# Substitution by substitution: a nanobody for a DUF2007 protein

The target is a DUF2007 domain-containing protein from Acidobacteriota.

Target sequence: MRRDPEEFGEEELELFYIAGRLQEAKKIEAILDGQGIDYAIQVEHYRAGVIFASVRAGAFFYALPAEAARSRETLKRLGYKVQEPLP

Starting nanobody, numbered sequentially along the chain: DVQLVESGGGLVHPGGSLRLSCAASGRTISRYDMGWFRQAPGKDREFVAAILWVGGSTYYADSVQGRFTISRDNDKNSVYLQMNSLKPEDTAVYYCAAEDPNTIRRDGKPNQYWGRGTQVTVSS

Modelled complex:
């Protein structure tokens, strides 16, 4: 389910997908909701209070590390190109 | 965490060139948005140039467009600013900035990092 970042407690959220278009983002939301995964999406929040806000594009999907890993596995099986974790 | 160290500043005559370097340590910056800002005495810090992780797009302030070029070398974990046709109004402390879109905090903001700056002086 889509959540605000503060609903995840104090932990940092991990990027796992970037959708370039609204309809793609809606498809990803539906898949994640069907899997019972909690996630945050940054578009408007990314623009506020950030160094490079005026130049960002896309919907950035975030979750806690375990749910980010589940999301990547599910999306890969469905043929989506995910964002892998940083080393 | 991430440390940014600028170098390459100095004194140069008008019309001259300088190349600033920003070396990052602690983490790989290949998936970060990177940029340069500058601050002249008594003025607010202003945007100079950016290079984004996604798509690799570059952006410049109007005052430097066509004279400055930002670039990235992921193998050296570094970002550069080539400054050509320098003018006295380019005199400032230049700061490297990094923003990590790969994580966000509770307040929805990415982690941000700033260097200590390097002085550029353009004078006769």
């Amino acid at each position: 389910m889509r959540r605000d970042p503060e609903e995840f407690g104090e932990e940092e959220l991990e990027l796992f997908y970037i959708a370039g278009r609204l309809q793609e983002a809606k498809k990803i939301e539906a898949i994640l909701d069907g899997q019972g995964i909690d996630y945050a999406i940054q578009v408007e929040h990314y623009r506020a209070g950030v160094i490079f806000a005026s130049v960002r594009a896309g919907a950035f999907f975030y979750a806690l590390p375990a749910e980010a890993a589940r999301s990547r596995e599910t999306l890969k099986r469905l043929g989506y190109k995910v964002q892998e974790p940083l080393p | 965490d991430v440390q940014l160290v600028e170098s390459g500043g100095g004194l140069v005559h008008p019309g001259g060139s300088l190349r600033l370097s920003c070396a990052a340590s602690g983490r790989t910056i290949s998936r970060y948005d990177m940029g340069w800002f500058r601050q002249a005495p008594g003025k607010d810090r202003e945007f100079v140039a950016a290079i984004l992780w996604v798509g690799g797009s570059t952006y410049y302030a109007d005052s430097v467009q066509g004279r400055f070029t930002i670039s990235r070398d992921n193998d050296k974990n570094s970002v550069y600013l080539q400054m050509n046709s320098l003018k006295p109004e380019d005199t400032a402390v230049y700061y490297c900035a990094a923003e990590d879109p790969n994580t966000i905090r509770r307040d929805g903001k990415p982690n941000q990092y700033w260097g200590r700056g390097t002085q550029v002086t353009v004078s006769s």

All structures and outcomes here are computed by a prediction model rather than measured, so real binding may differ.

## Round 1: A50T

Problem: The binder's Ala50, in CDR2, rests against the target's Phe52. What happens when it becomes threonine?

Solution: A50T is predicted to be beneficial and becomes the running best. Thr50 only grazes the target's Phe52 and Ser54, while the binder's Asp33 loses its packing on Phe52, and its Glu99 loses packing and a hydrogen bond with the target's Ile51. These contacts do not explain the gain.

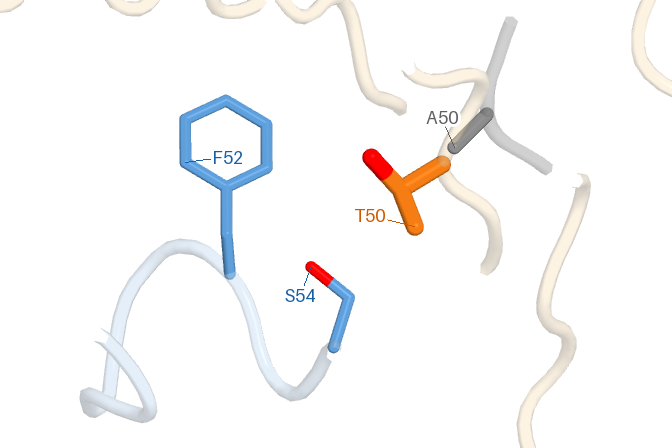
A50T near the target's Phe52 and Ser54, with the old side chain gray, the new one orange and target residues blue. Dashes in these pictures mark polar contacts in a single prediction; the text follows the consensus of the predictions, so the two can differ.

## Round 2: D33L

Problem: The binder's Asp33, in CDR1, now just brushes the target's Phe52. How does hydrophobic leucine fare here?

Solution: Predicted affinity falls sharply. Leu33 finds no stable contact, and the binder's Trp53 and Val54 come away from the target's Gln83 and Phe60, respectively. The charge may matter, since Asp33 forms a salt bridge with the target's Arg56 in the starting design.

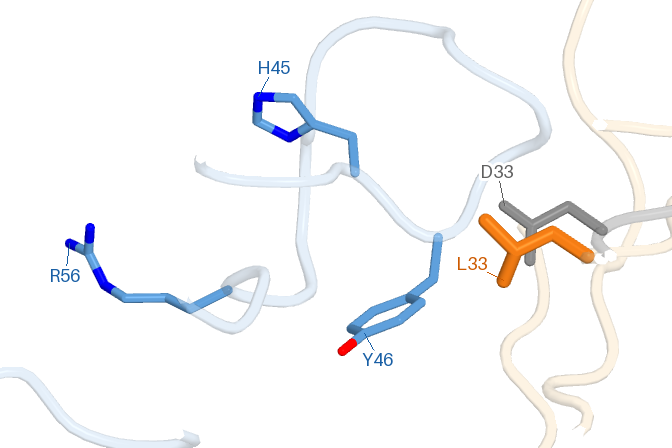
D33L with the target's His45, Tyr46 and Arg56.

## Round 3: T103G

Problem: In CDR3, the binder's Thr103 lightly touches the target's Glu12, Leu13 and Tyr62. What does removing its side chain do?

Solution: T103G ranks far lower, and the model cannot place the binder with confidence. Threonine's branched side chain may steady a loop whose neighboring residues hydrogen-bond to the target's backbone, whereas glycine allows many competing shapes.

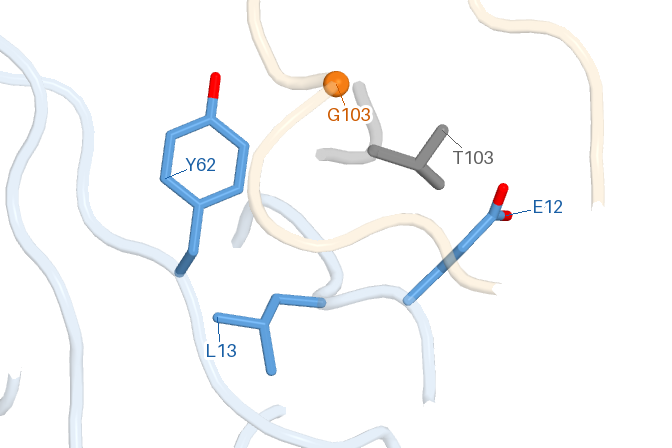
T103G laid onto the earlier pose, with the target's Glu12, Leu13 and Tyr62.

## Round 4: T103W

Problem: What if the binder's Thr103, at the edge of the target's Glu12, Leu13 and Tyr62, becomes tryptophan?

Solution: This substitution is predicted to be strongly deleterious, again without a reliable pose. With both the smallest and largest residues faring badly, the loop probably needs something close to threonine's size and shape.

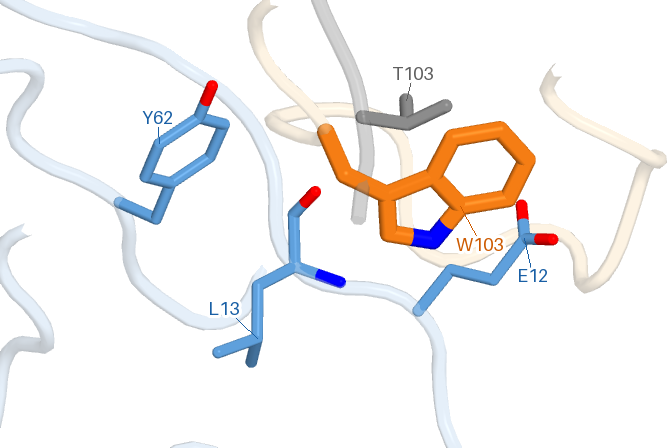
T103W overlaid on the earlier pose beside the target's Glu12, Leu13 and Tyr62.

## Round 5: T50V

Problem: The binder's Thr50 skims the target's Phe52 and Ser54. How does valine, with a methyl replacing the hydroxyl, compare?

Solution: T50V comes out behind in the prediction. Yet Val50 packs against the target's Phe52, as do the binder's Asp33 and Ala97, so extra packing is no guarantee of improvement. Threonine's advantage over both alanine and valine may lie in its hydroxyl, though no hydrogen bond to the target supports this.

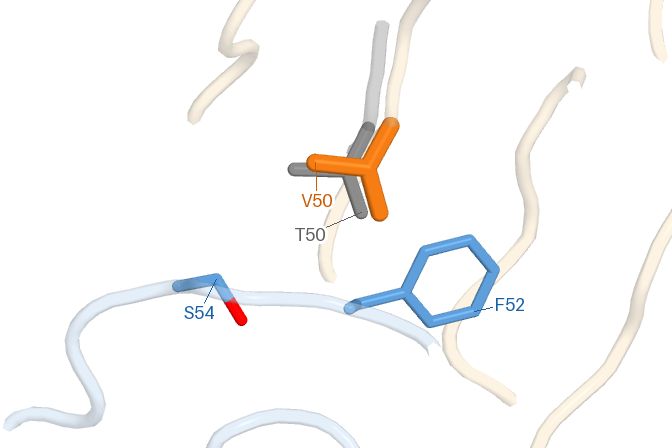
T50V beside the target's Phe52 and Ser54.

## Round 6: A98S

Problem: The binder's Ala98, early in CDR3, has only glancing contact with the target's Phe52. Does adding a hydroxyl matter?

Solution: A98S is predicted to be neutral, and the running best keeps alanine. Ser98 brushes the target's Ile51 and Phe52, probably too lightly for so small a change to register.

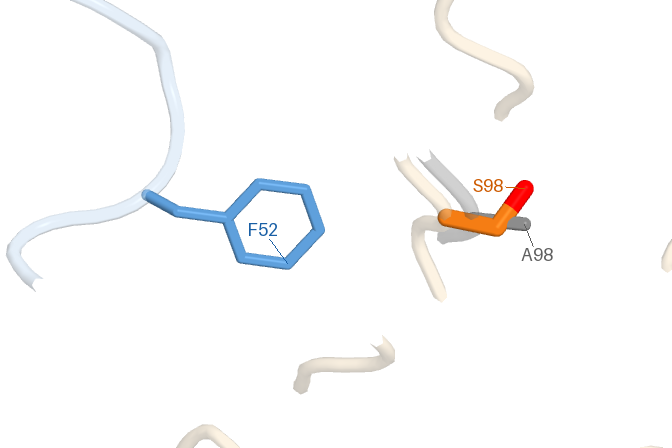
A98S next to the target's Phe52.

## Round 7: I104V

Problem: The binder's Ile104, in CDR3, nestles against the target's Pro5, Leu13, Gln42 and Tyr62, with a backbone hydrogen bond to Leu13. What follows from shortening it to valine?

Solution: Predicted affinity is much lower, and no dependable pose emerges. Valine is still branched and hydrophobic, but one carbon smaller, which suggests that this site needs filling precisely.

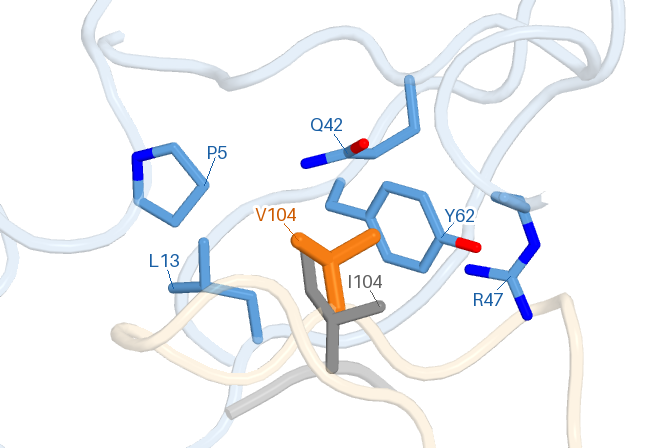
I104V laid onto the earlier pose among the target's Pro5, Leu13, Gln42, Arg47 and Tyr62.

## Round 8: N102L

Problem: The binder's Asn102, in CDR3, pairs its backbone with the target's Leu15 and leans on Leu86. How does leucine do beside these leucines?

Solution: N102L ranks far lower and leaves the binding pose uncertain. Hydrophobic neighbors evidently are not enough. Asparagine's compact, polar side chain may help the loop hold the shape needed for backbone pairing.

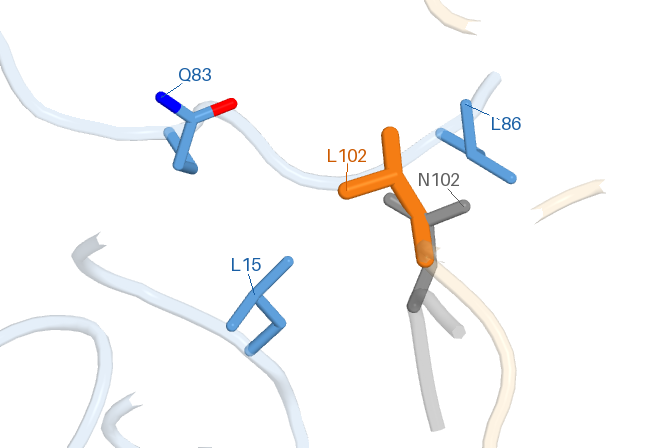
N102L with the target's Leu15, Gln83 and Leu86.

## Round 9: R31L

Problem: In CDR1, the binder's Arg31 hydrogen-bonds to the backbone of the target's Glu84 and lies against Leu86. What is the effect of leucine?

Solution: The prediction puts R31L far behind, with no trustworthy placement. Leucine offers a nonpolar surface, but its side chain cannot donate a hydrogen bond, which may be what this part of the target requires.

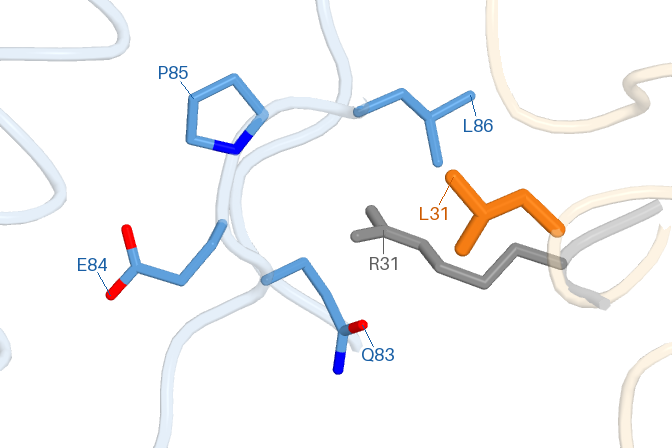
R31L overlaid on the earlier pose near the target's Gln83, Glu84, Pro85 and Leu86.

## Round 10: R31T

Problem: How does threonine, small and polar, compare with the binder's Arg31 at the target's Glu84 and Leu86?

Solution: Predicted affinity falls steeply, and the model settles on no clear pose. Threonine can donate a hydrogen bond, but it probably lacks the reach to serve both target residues.

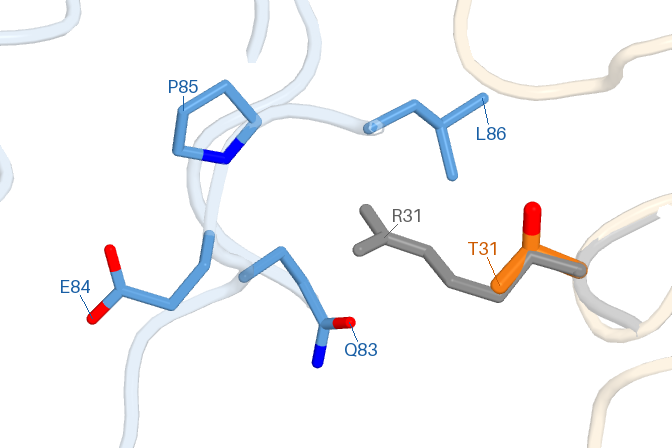
R31T laid onto the earlier pose beside the target's Glu84 and Leu86.

## Round 11: R106Y

Problem: The binder's Arg106, in CDR3, packs against the target's Glu6 and hydrogen-bonds to the backbones of Glu6 and Gly9. What does tyrosine do here?

Solution: R106Y is predicted to be strongly deleterious, and the docking becomes unreliable. This stretch of the target is rich in glutamate, so a flexible, positive side chain likely suits it better than a neutral ring.

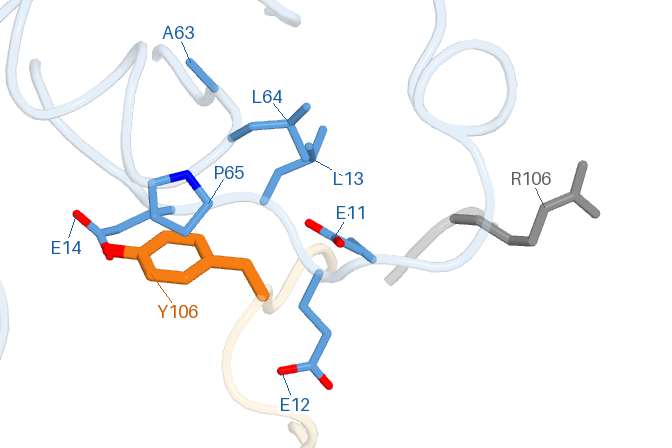
R106Y overlaid on the earlier pose, with the target's Glu11, Glu12, Leu13 and Glu14.

## Round 12: L52S

Problem: The binder's Leu52, in CDR2, makes faint contact with the target's Ser54 and Val55. How does the smaller serine compare?

Solution: L52S ranks lower. Ser52 keeps no lasting contact, and the binder's Val54 slips off the target's Phe60. Leucine's bulk may help position the rest of CDR2.

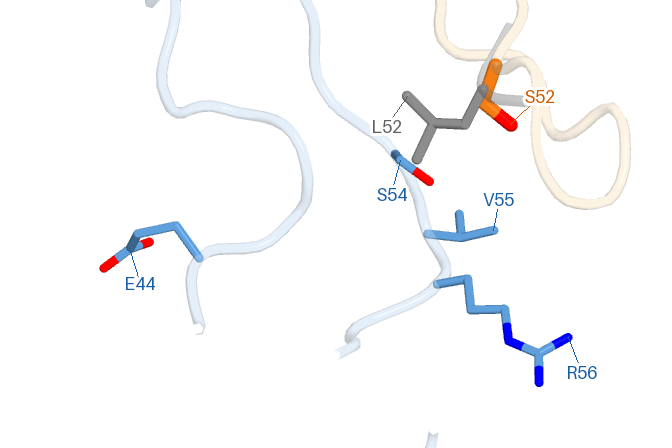
L52S with the target's Glu44, Ser54, Val55 and Arg56.

## Round 13: R31N

Problem: The binder's Arg31 spans the target's Glu84 backbone and Leu86. What changes with asparagine, which also carries a nitrogen donor?

Solution: Predicted affinity is far lower, with no credible pose. Leucine, threonine and asparagine are all shorter than arginine and uncharged, so length, charge or both probably matter.

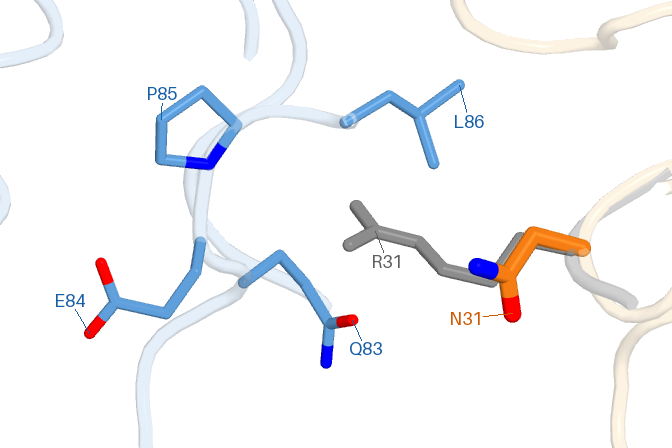
R31N laid onto the earlier pose near the target's Glu84 and Leu86.

## Round 14: I104N

Problem: The binder's Ile104 sits among the target's Pro5, Leu13, Gln42 and Tyr62. How does polar asparagine fare there?

Solution: I104N comes out far behind in the prediction, which offers no firm placement. An amide is probably costly to bury in these largely nonpolar surroundings. Together with valine, it suggests that the site wants isoleucine's full hydrophobic bulk.

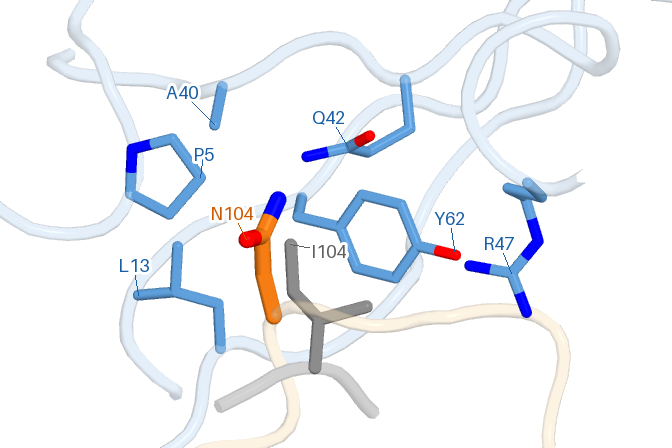
I104N overlaid on the earlier pose among the target's Pro5, Leu13, Gln42 and Tyr62.

## Round 15: D100N

Problem: The binder's Asp100, in CDR3, grazes the target's Leu86. What happens when asparagine keeps the shape and removes the charge?

Solution: Predicted affinity rises, and D100N joins A50T in the running best. Asn100 still only grazes Leu86, but the backbone of the binder's Gly108 gains a hydrogen bond to the target's Gln42. Shedding a negative charge may ease repulsion from this glutamate-rich target or let CDR3 settle differently.

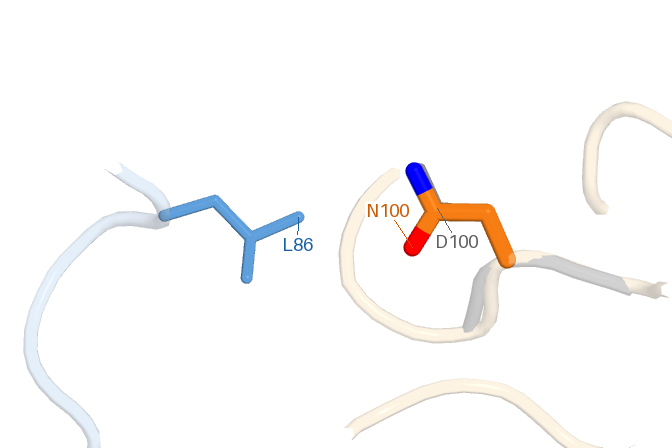
D100N beside the target's Leu86.

## Round 16: N102H

Problem: The binder's Asn102 bonds backbone to backbone with the target's Leu15 and rests on Leu86. How does histidine compare?

Solution: N102H ranks lower than the running best. His102 keeps both interactions, and the binder's Arg106 gains a hydrogen bond to the backbone of the target's Gly9, so the contacts leave the drop unexplained. Histidine costs less than leucine did, perhaps because it remains polar.

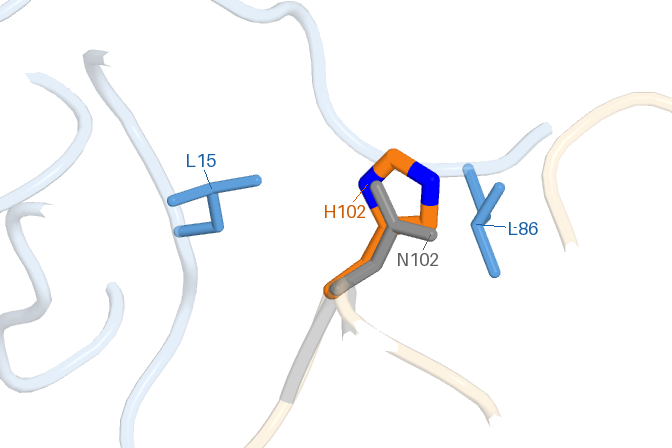
N102H with the target's Leu15 and Leu86.

## Round 17: G35P

Problem: The binder's Gly35, at the end of CDR1, lies just within reach of the target's Phe52. What does rigid proline do?

Solution: Predicted affinity falls heavily. Pro35 holds no consistent contact, the binder's Phe37 and Gln112 leave the target's Ile51, and its Ile104 leaves the target's Gln42. Proline restricts the backbone and lacks an amide hydrogen, so it may distort the nanobody's strand here.

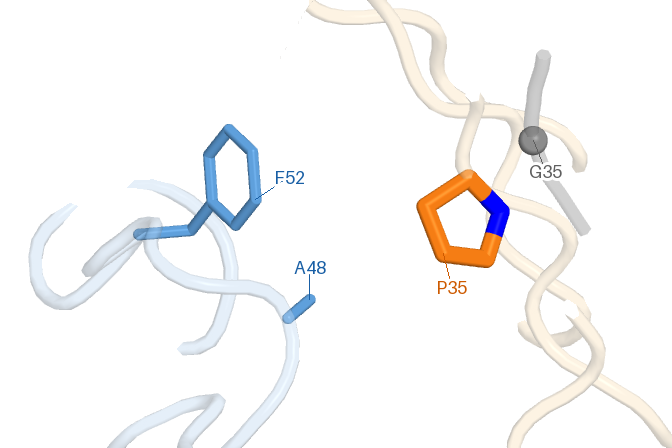
G35P near the target's Ala48 and Phe52.

## Round 18: G35D

Problem: What if the binder's Gly35, marginally touching the target's Phe52, becomes aspartate?

Solution: G35D is predicted to be neutral, so glycine stays. Asp35 has no persistent contact, the binder's Phe37 and Gln112 again lose the target's Ile51, and its Glu99 comes off the target's Phe52. Since those Ile51 contacts vanish here without a net penalty, proline's cost more likely arises elsewhere, perhaps in the backbone.

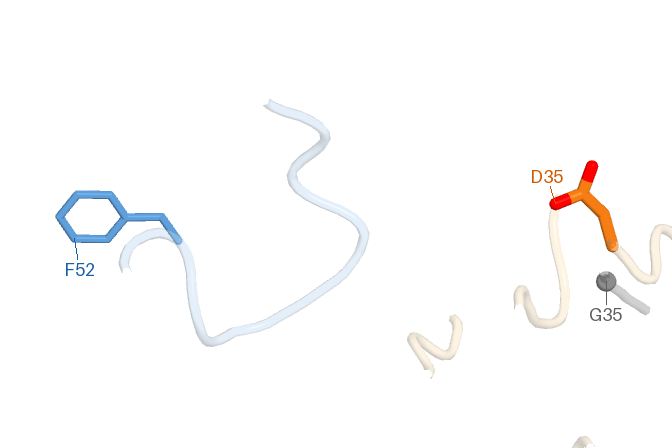
G35D next to the target's Phe52.

## The best design

The best design carries A50T and D100N. It ranks far higher than the starting nanobody, and its predicted interface is moderately confident.

Final sequence: DVQLVESGGGLVHPGGSLRLSCAASGRTISRYDMGWFRQAPGKDREFVATILWVGGSTYYADSVQGRFTISRDNDKNSVYLQMNSLKPEDTAVYYCAAENPNTIRRDGKPNQYWGRGTQVTVSS

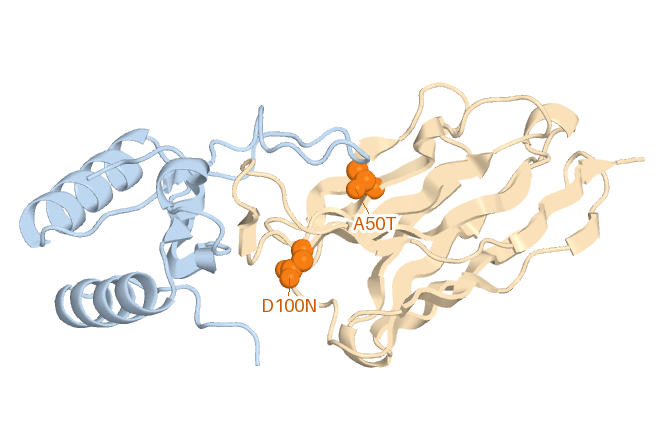
The final complex, with the target pale blue, the binder pale orange and the substituted side chains as orange spheres.

## What this target wants from a binder

The predictions favor a CDR3 that lies backbone to backbone with the target, with the binder's Asn102, Ile104 and Arg106 bonding to the target's Leu15, Leu13 and Glu6, respectively. Their side chains appear to matter too: a compact amide at 102, a full-sized hydrophobe at 104, and a long, positive residue at 106 beside the target's Glu6 and Glu10. In CDR1, the binder's Arg31 is favored for reaching the target's Glu84 and Leu86.

The target's Ile51 and Phe52 form a hydrophobic patch covered by binder residues including Phe37, Glu99 and Trp114. The binder's Trp53 and Val54 add packing on the target's Leu15, Ile18 and Phe60, although none of these binder positions is varied here.

Lightly touching binder positions also count. The predictions favor threonine at 50 and 103, aspartate at 33, leucine at 52 and neutral asparagine at 100, while tolerating serine at 98 and aspartate at 35. They argue against shortening Arg31 or Ile104, drastically resizing Thr103, putting proline at 35, and trading polar residues for hydrophobic ones merely because a nonpolar patch is nearby.